The target was a DUF4440 domain-containing protein from Pseudomonadota.

Target sequence: MNGIETIARYEAALRDAMLANDVVTLSELIDDDLVFTAPDGQVLSKDDDLDAHRARLLRLHRLDIIETRSRRVGEMVVTVTKAELSGHFGSTPIDGQFAYTRLWRASGARWRVIAGHASRIG

Starting binder: MTRKEREELLREIDRQQEVYEYMIENFAANGGNVSEREARYYLRGVRRLIRLLKEYIRSLPETEEQ

Here is the predicted structure of the unmutated complex.
């Protein structure tokens, strides 16, 4: 089984966990040394990301995956997931198309996100 | 990762940036309902974020090829 087919399931699991603010699942999918850059340019650690979900600061009611592209490079897979988002960050509404570029690293029998960003594309 | 793997990863990120910029500039992802001002804002964002990701990739430990 190559990492590309497996990673699509990980992207879907991440999407589901984000919608549910499922911190336990998110913690399993995210590397402890995460470097993630939000659309506004703020750089988030794993704890920053989990805290936003735990506090329900990020509240999504729609995260519809339009497509995921992936490419394996050695121990890593680059994914780009284009999705339609609706929800809020604090009091600020979120509505539009976003692309999540993620760098996944193999960790035993699992994959974990070690870096990435979300970018508004429409 | 090896040096070759790092170079390939950076090329893949560049390829993805080109796709994002094309979508934004041609409004393909949203059917053309993004203003030119919004498109410029989104383009600046994508470029900044890609730069940061590439800097991260360049900082990763390098191993010798087998």
């Amino acid at each position: 089984m190559n990492g590309i087919e497996t990673i699509a399931r990980y992207e879907a699991a991440l999407r589901d966990a984000m919608l549910a603010n499922d911190v336990v699942t998110l913690s399993e999918l995210i590397d402890d040394d995460l470097v993630f850059t939000a659309p506004d340019g703020q750089v988030l650690s794993k704890d920053d990301d989990l805290d936003a979900h735990r506090a329900r600061l990020l509240r999504l009611h729609r995260l519809d995956i339009i497509e995921t592209r992936s490419r394996r490079v050695g121990e890593m897979v680059v994914t780009v997931t284009k999705a339609e988002l609706s929800g809020h960050f604090g009091s600020t509404p979120i509505d539009g198309q976003f692309a999540y570029t993620r760098l996944w690293r193999a960790s035993g029998a699992r994959w974990r996100v070690i870096a990435g960003h979300a970018s508004r594309i429409g | 990762m090896t040096r070759k793997e790092r170079e390939e990863l950076l090329r893949e990120i560049d390829r993805q940036q080109e796709v994002y910029e094309y979508m934004i500039e041609n409004f393909a992802a949203n059917g053309g309902n993004v203003s030119e001002r919004e498109a410029r804002y989104y383009l600046r964002g994508v470029r900044r974020l890609i730069r940061l990701l590439k800097e991260y990739i360049r900082s990763l430990p390098e191993t010798e090829e087998q």

Every structure and outcome here was predicted by computation, and none was measured.

Our first mutant changed I to F at position 50, in the binder's second helix, and came out far ahead in the prediction. Isoleucine had only grazed target H117, whereas phenylalanine packed against it, probably helped by its longer, flat side chain. This became the working design.

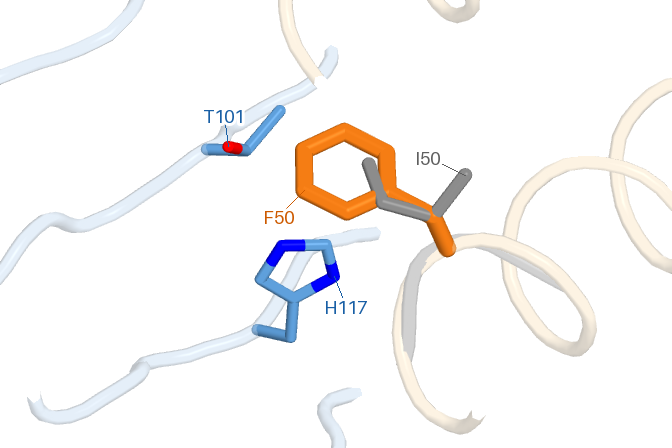
I to F at position 50, with the old side chain gray, the new one orange, and target T101 and H117 blue. Here and below, any dashes link polar atoms that lie close in one sampled model; only those that persist from model to model count as bonds in the text.

Next came M to W at position 23, in the first helix, giving what was expected to be a much stronger binder. Methionine had rested on target K82 and I121. Tryptophan kept both and added E67, V80 and A99, so its broad ring seemed to cover this patch more fully. Binder Q16 and Y20 also gained hydrogen bonds to target T101 and H117, respectively. The substitution was carried forward.

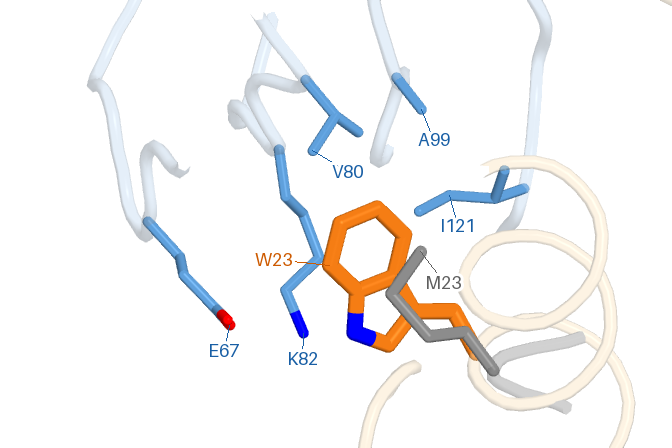
M to W at position 23, with target E67, V80, K82, A99 and I121.

L to G at position 49, in the second helix, left the prediction about level and was not kept. Leucine's packing on target T37, H117 and S119 largely vanished, but binder F50, L52 and L53 reached target T101, T37 and A115, respectively, perhaps compensating.

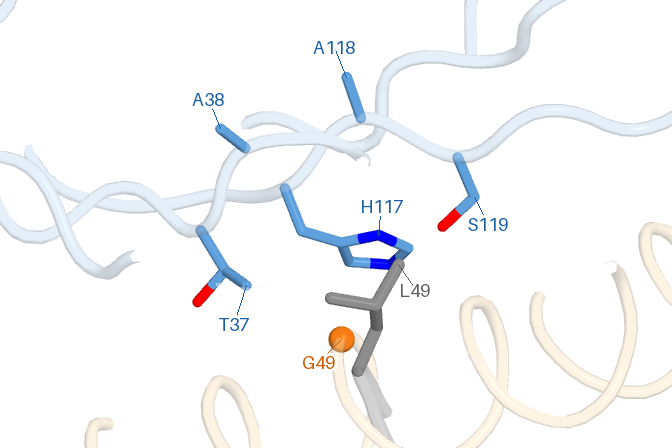
L to G at position 49, with target T37, H117 and S119.

With A to Y at position 29, predicted binding hardly moved. Neither side chain made lasting contact with the target from this loop, and alanine stayed.

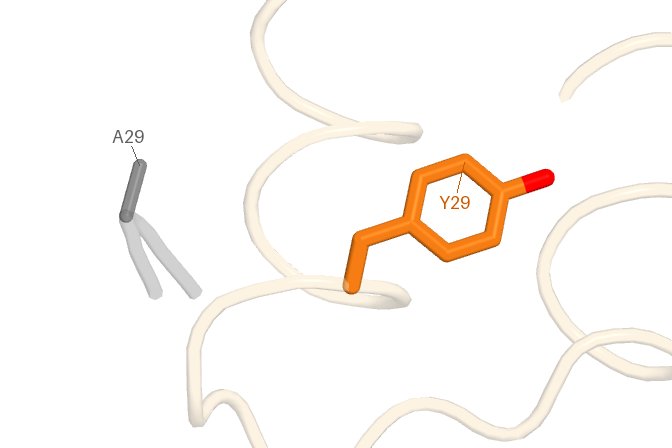
A to Y at position 29, with the old binder overlaid on the new pose.

Changing Y to N at position 42, in the second helix, also gave a near tie in the prediction. Tyrosine had hydrogen-bonded to target R120 and packed against R120 and I121, while asparagine merely brushed R120. The contacts did not explain why this cost so little. Tyrosine remained.

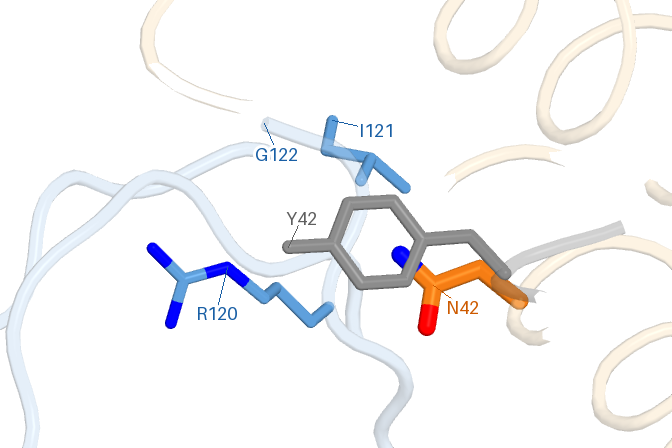
Y to N at position 42, with target R120, I121 and G122.

The mutant with L to H at position 49 was expected to bind about as well as the working design, and was set aside. Histidine still lay against target T37 and H117, trading S119 for hydrogen bonds to the backbone of A118 and A38. Binder Y20 lost its bond to target H117, so gains and losses may have cancelled.

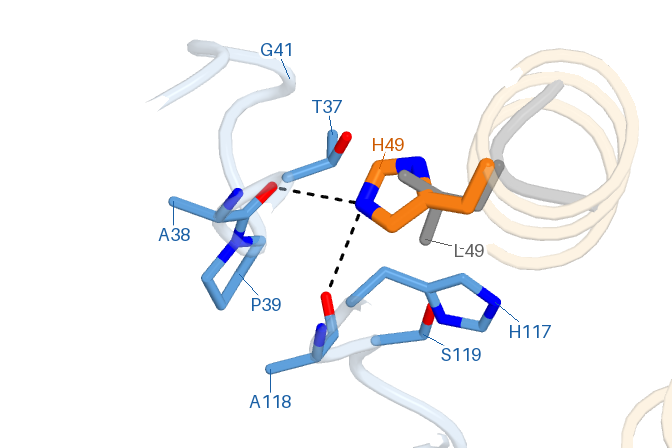
L to H at position 49, with target T37, A38, H117 and A118.

One helical turn along, L to E at position 53 fell far behind in the prediction. Both side chains packed against target H117, but glutamate probably paid a price for bringing a charge into a partly buried spot. The bond from binder Y20 to target H117 also disappeared.

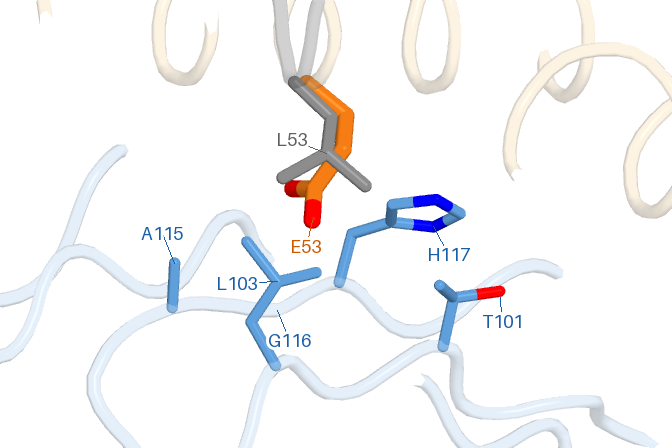
L to E at position 53, with target L103, A115 and H117.

The next mutant combined A to S at position 29, F to Y at position 50 and Y to Q at position 56, and was expected to be a much weaker binder. Binder S29 stayed clear of the target, while Y50 kept target H117 and hydrogen-bonded to T101. In the second helix, Y56 had covered target V35, I114 and A115, but glutamine reached only V35. Losing that hydrophobic cover was a plausible cause, though no substitution was tested alone.

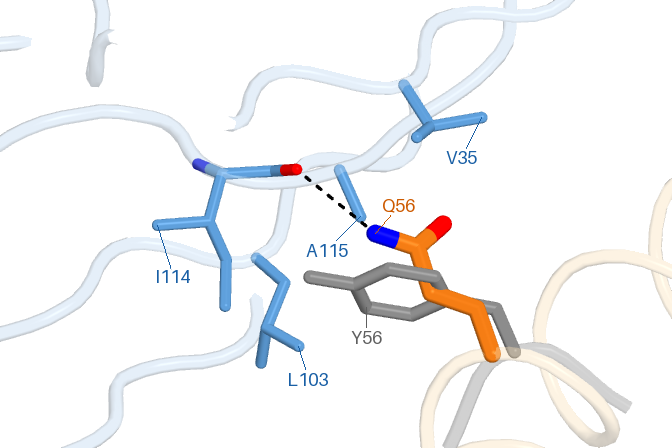
Y to Q at position 56, with target V35, L103, I114 and A115.

L to P at position 9 came out far behind in the prediction. Leucine had nestled among target V73, V78 and L103, and with proline the binder could not be placed reliably. Proline lacks the backbone hydrogen that a helix needs, so it probably disrupted the first helix as well as the packing.

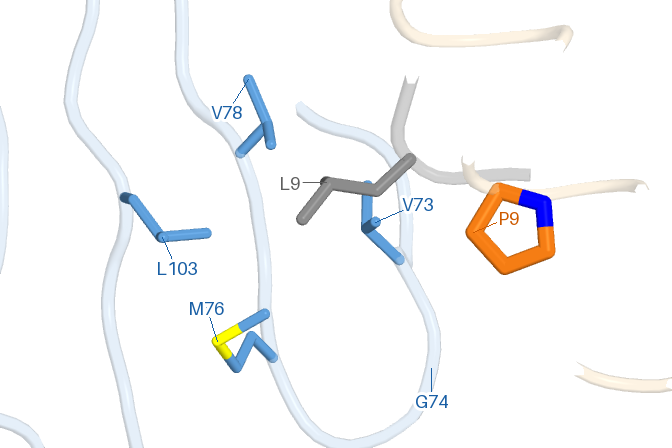
L to P at position 9, with target V73, V78 and L103.

Together, Q to R at position 16, F to I at position 50 and T to S at position 63 gave much weaker predicted binding and no trustworthy complex. Binder Q16 had packed against target V80 and bonded to T101, while binder T63, in the tail, had no stable partner. Position 50 undid the earlier gain at target H117, which likely contributed, but the other effects could not be separated.

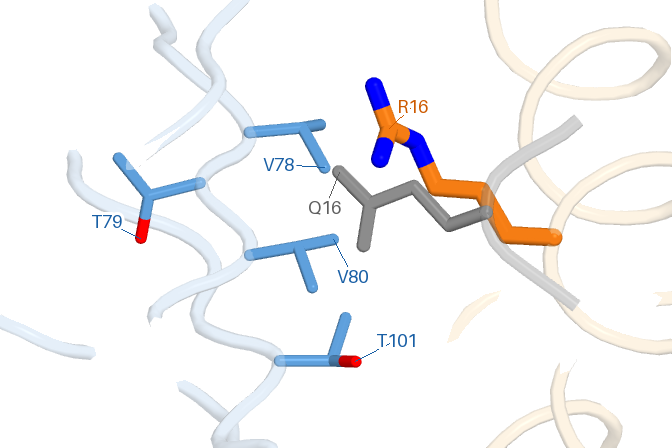
Q to R at position 16, with target V78, V80 and T101.

W to D at position 23 finished behind the working design in the prediction. Aspartate formed a salt bridge with target K82, which apparently could not replace the ring's broad packing across V80, A99 and I121.

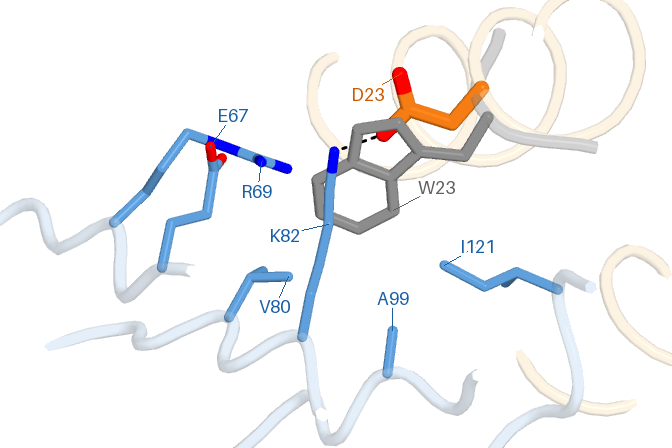
W to D at position 23, with target V80, K82, A99 and I121.

With W to I at position 23, the mutant was expected to be a far weaker binder. Isoleucine only skimmed target K82. Hydrophobicity alone seemed insufficient here, since this short, branched side chain offered neither tryptophan's reach nor aspartate's charge pairing.

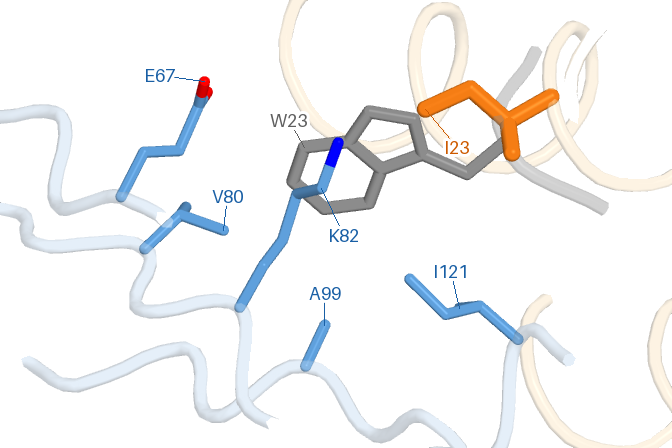
W to I at position 23, with target V80, K82, A99 and I121.

For F to S at position 50, the prediction was weaker binding. Serine scarcely reached target H117, again suggesting that the ring mattered, although the contacts did not explain why serine seemed to cost less than isoleucine.

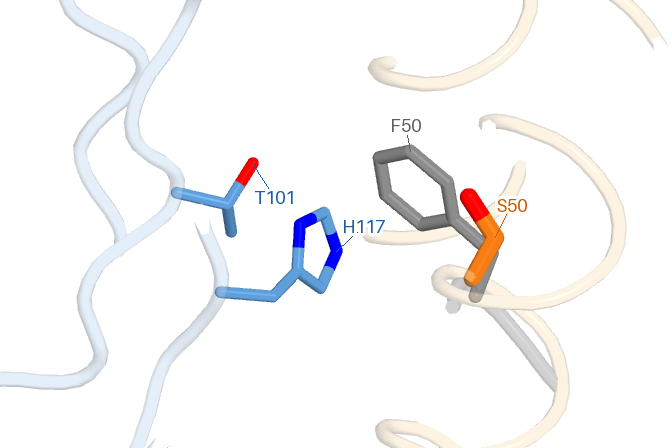
F to S at position 50, with target T101 and H117.

Then came E to D at position 8, N to D at position 30 and R to G at position 48, which together landed far behind in the prediction. In the first helix, E8 had formed a salt bridge with target R71 and touched V73, and the shorter aspartate did neither. In the second, glycine gave up R48's hydrogen bond to the backbone of target G41. Loop position 30 had no regular contact either way. Either loss could have mattered, and the working design still carried only F50 and W23 as substitutions.

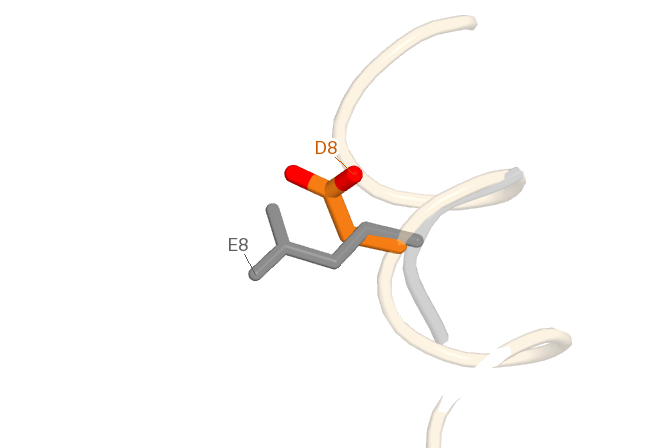
E to D at position 8, with the old binder overlaid on the new pose.

Another mutant joined I to V at position 24, F to A at position 27 and L to G at position 49, and it came out ahead in the prediction. In the first helix, V24 preserved the contact with target I121, and A27 lightly touched I121 and G122, where phenylalanine had made no steady contact. Glycine again shed leucine's packing, while binder F50 and L52 reached target T101 and T37. Binder E12 also regained a salt bridge with target R71. Smaller side chains may have let the helices settle better, but glycine alone had been neutral, and no single substitution could take the credit. All three entered the working design.

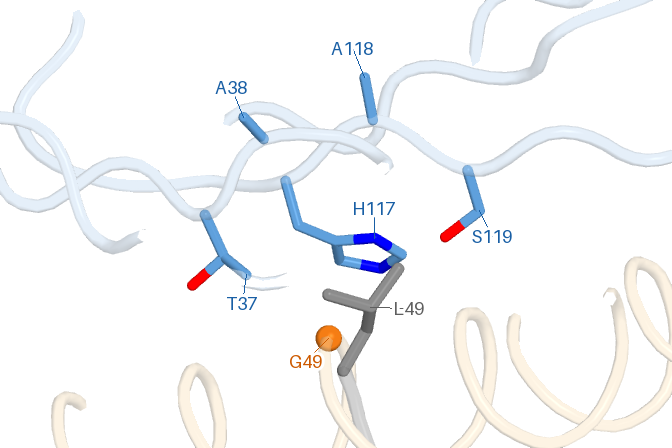
L to G at position 49, with target T37, H117 and S119.

Against that design, E to W at position 12 came out about even in the prediction and was not adopted. Tryptophan spread from the first helix over target R69, S70, R71, V78 and V80, but gave up the salt bridge to R71, perhaps offsetting the extra packing.

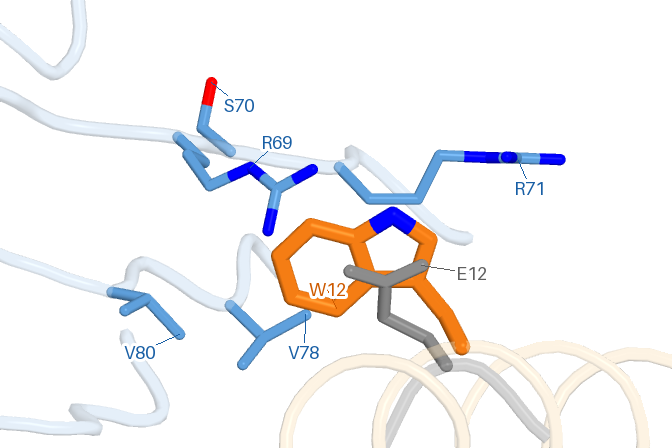
E to W at position 12, with target R69, S70, R71, V78 and V80.

Next door, I to Q at position 13 made little difference to expected binding, so isoleucine stayed. Both residues only brushed target V78 and T101. Binder L9 lost its packing against target V78 and L103, at no evident cost.

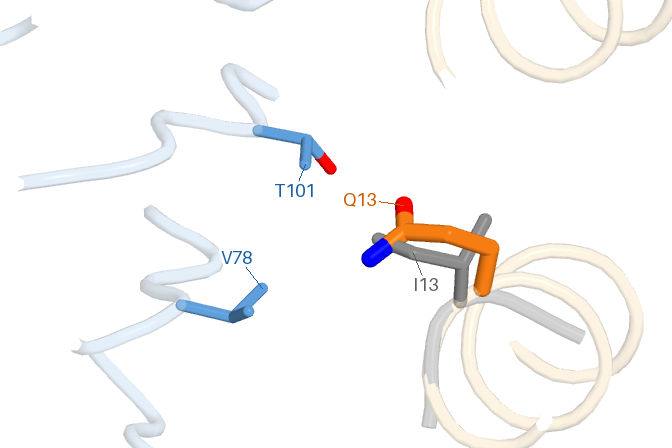
I to Q at position 13, with target V78 and T101.

The best design overall therefore carried M to W at position 23, I to V at position 24, F to A at position 27, L to G at position 49 and I to F at position 50. Its interface was modelled with confidence, and it was expected to be a far stronger binder than the start.

Final binder: MTRKEREELLREIDRQQEVYEYWVENAAANGGNVSEREARYYLRGVRRGFRLLKEYIRSLPETEEQ

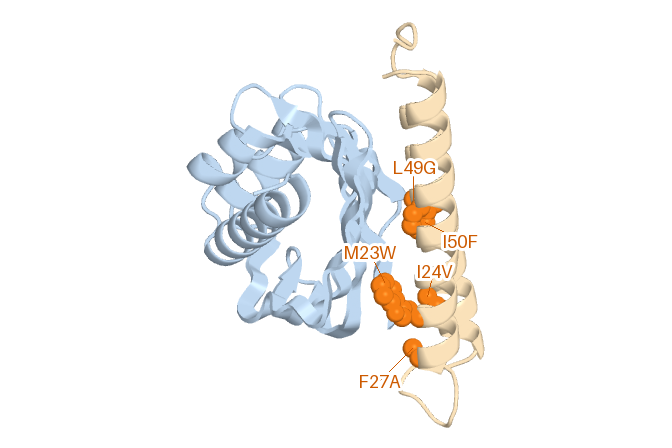
The final complex, with the target pale blue, the binder pale orange and side chains that differ from the start as orange spheres.

So what did this target want? Above all, the predictions favored aromatic side chains laid against its strands: tryptophan at binder position 23, over target V80, K82, A99 and I121, and phenylalanine at 50, against target H117 and T101. The best design also kept leucines at 9 and 53 and tyrosines at 20 and 56 for packing, though position 20 was never varied. Its glutamates at 8 and 12 paired with target R71, and Q16 and R48 supplied hydrogen bonds.

Smaller residues at 24, 27 and 49 were favored as a set, while 12, 13, 29 and 42 tolerated the single substitutions tried. The predictions argued against proline at 9, a negative charge at 53 and giving up the ring at 23 or 50. Less certainly, since the evidence came from combined substitutions, they also argued against disturbing binder E8, Q16, R48 or Y56.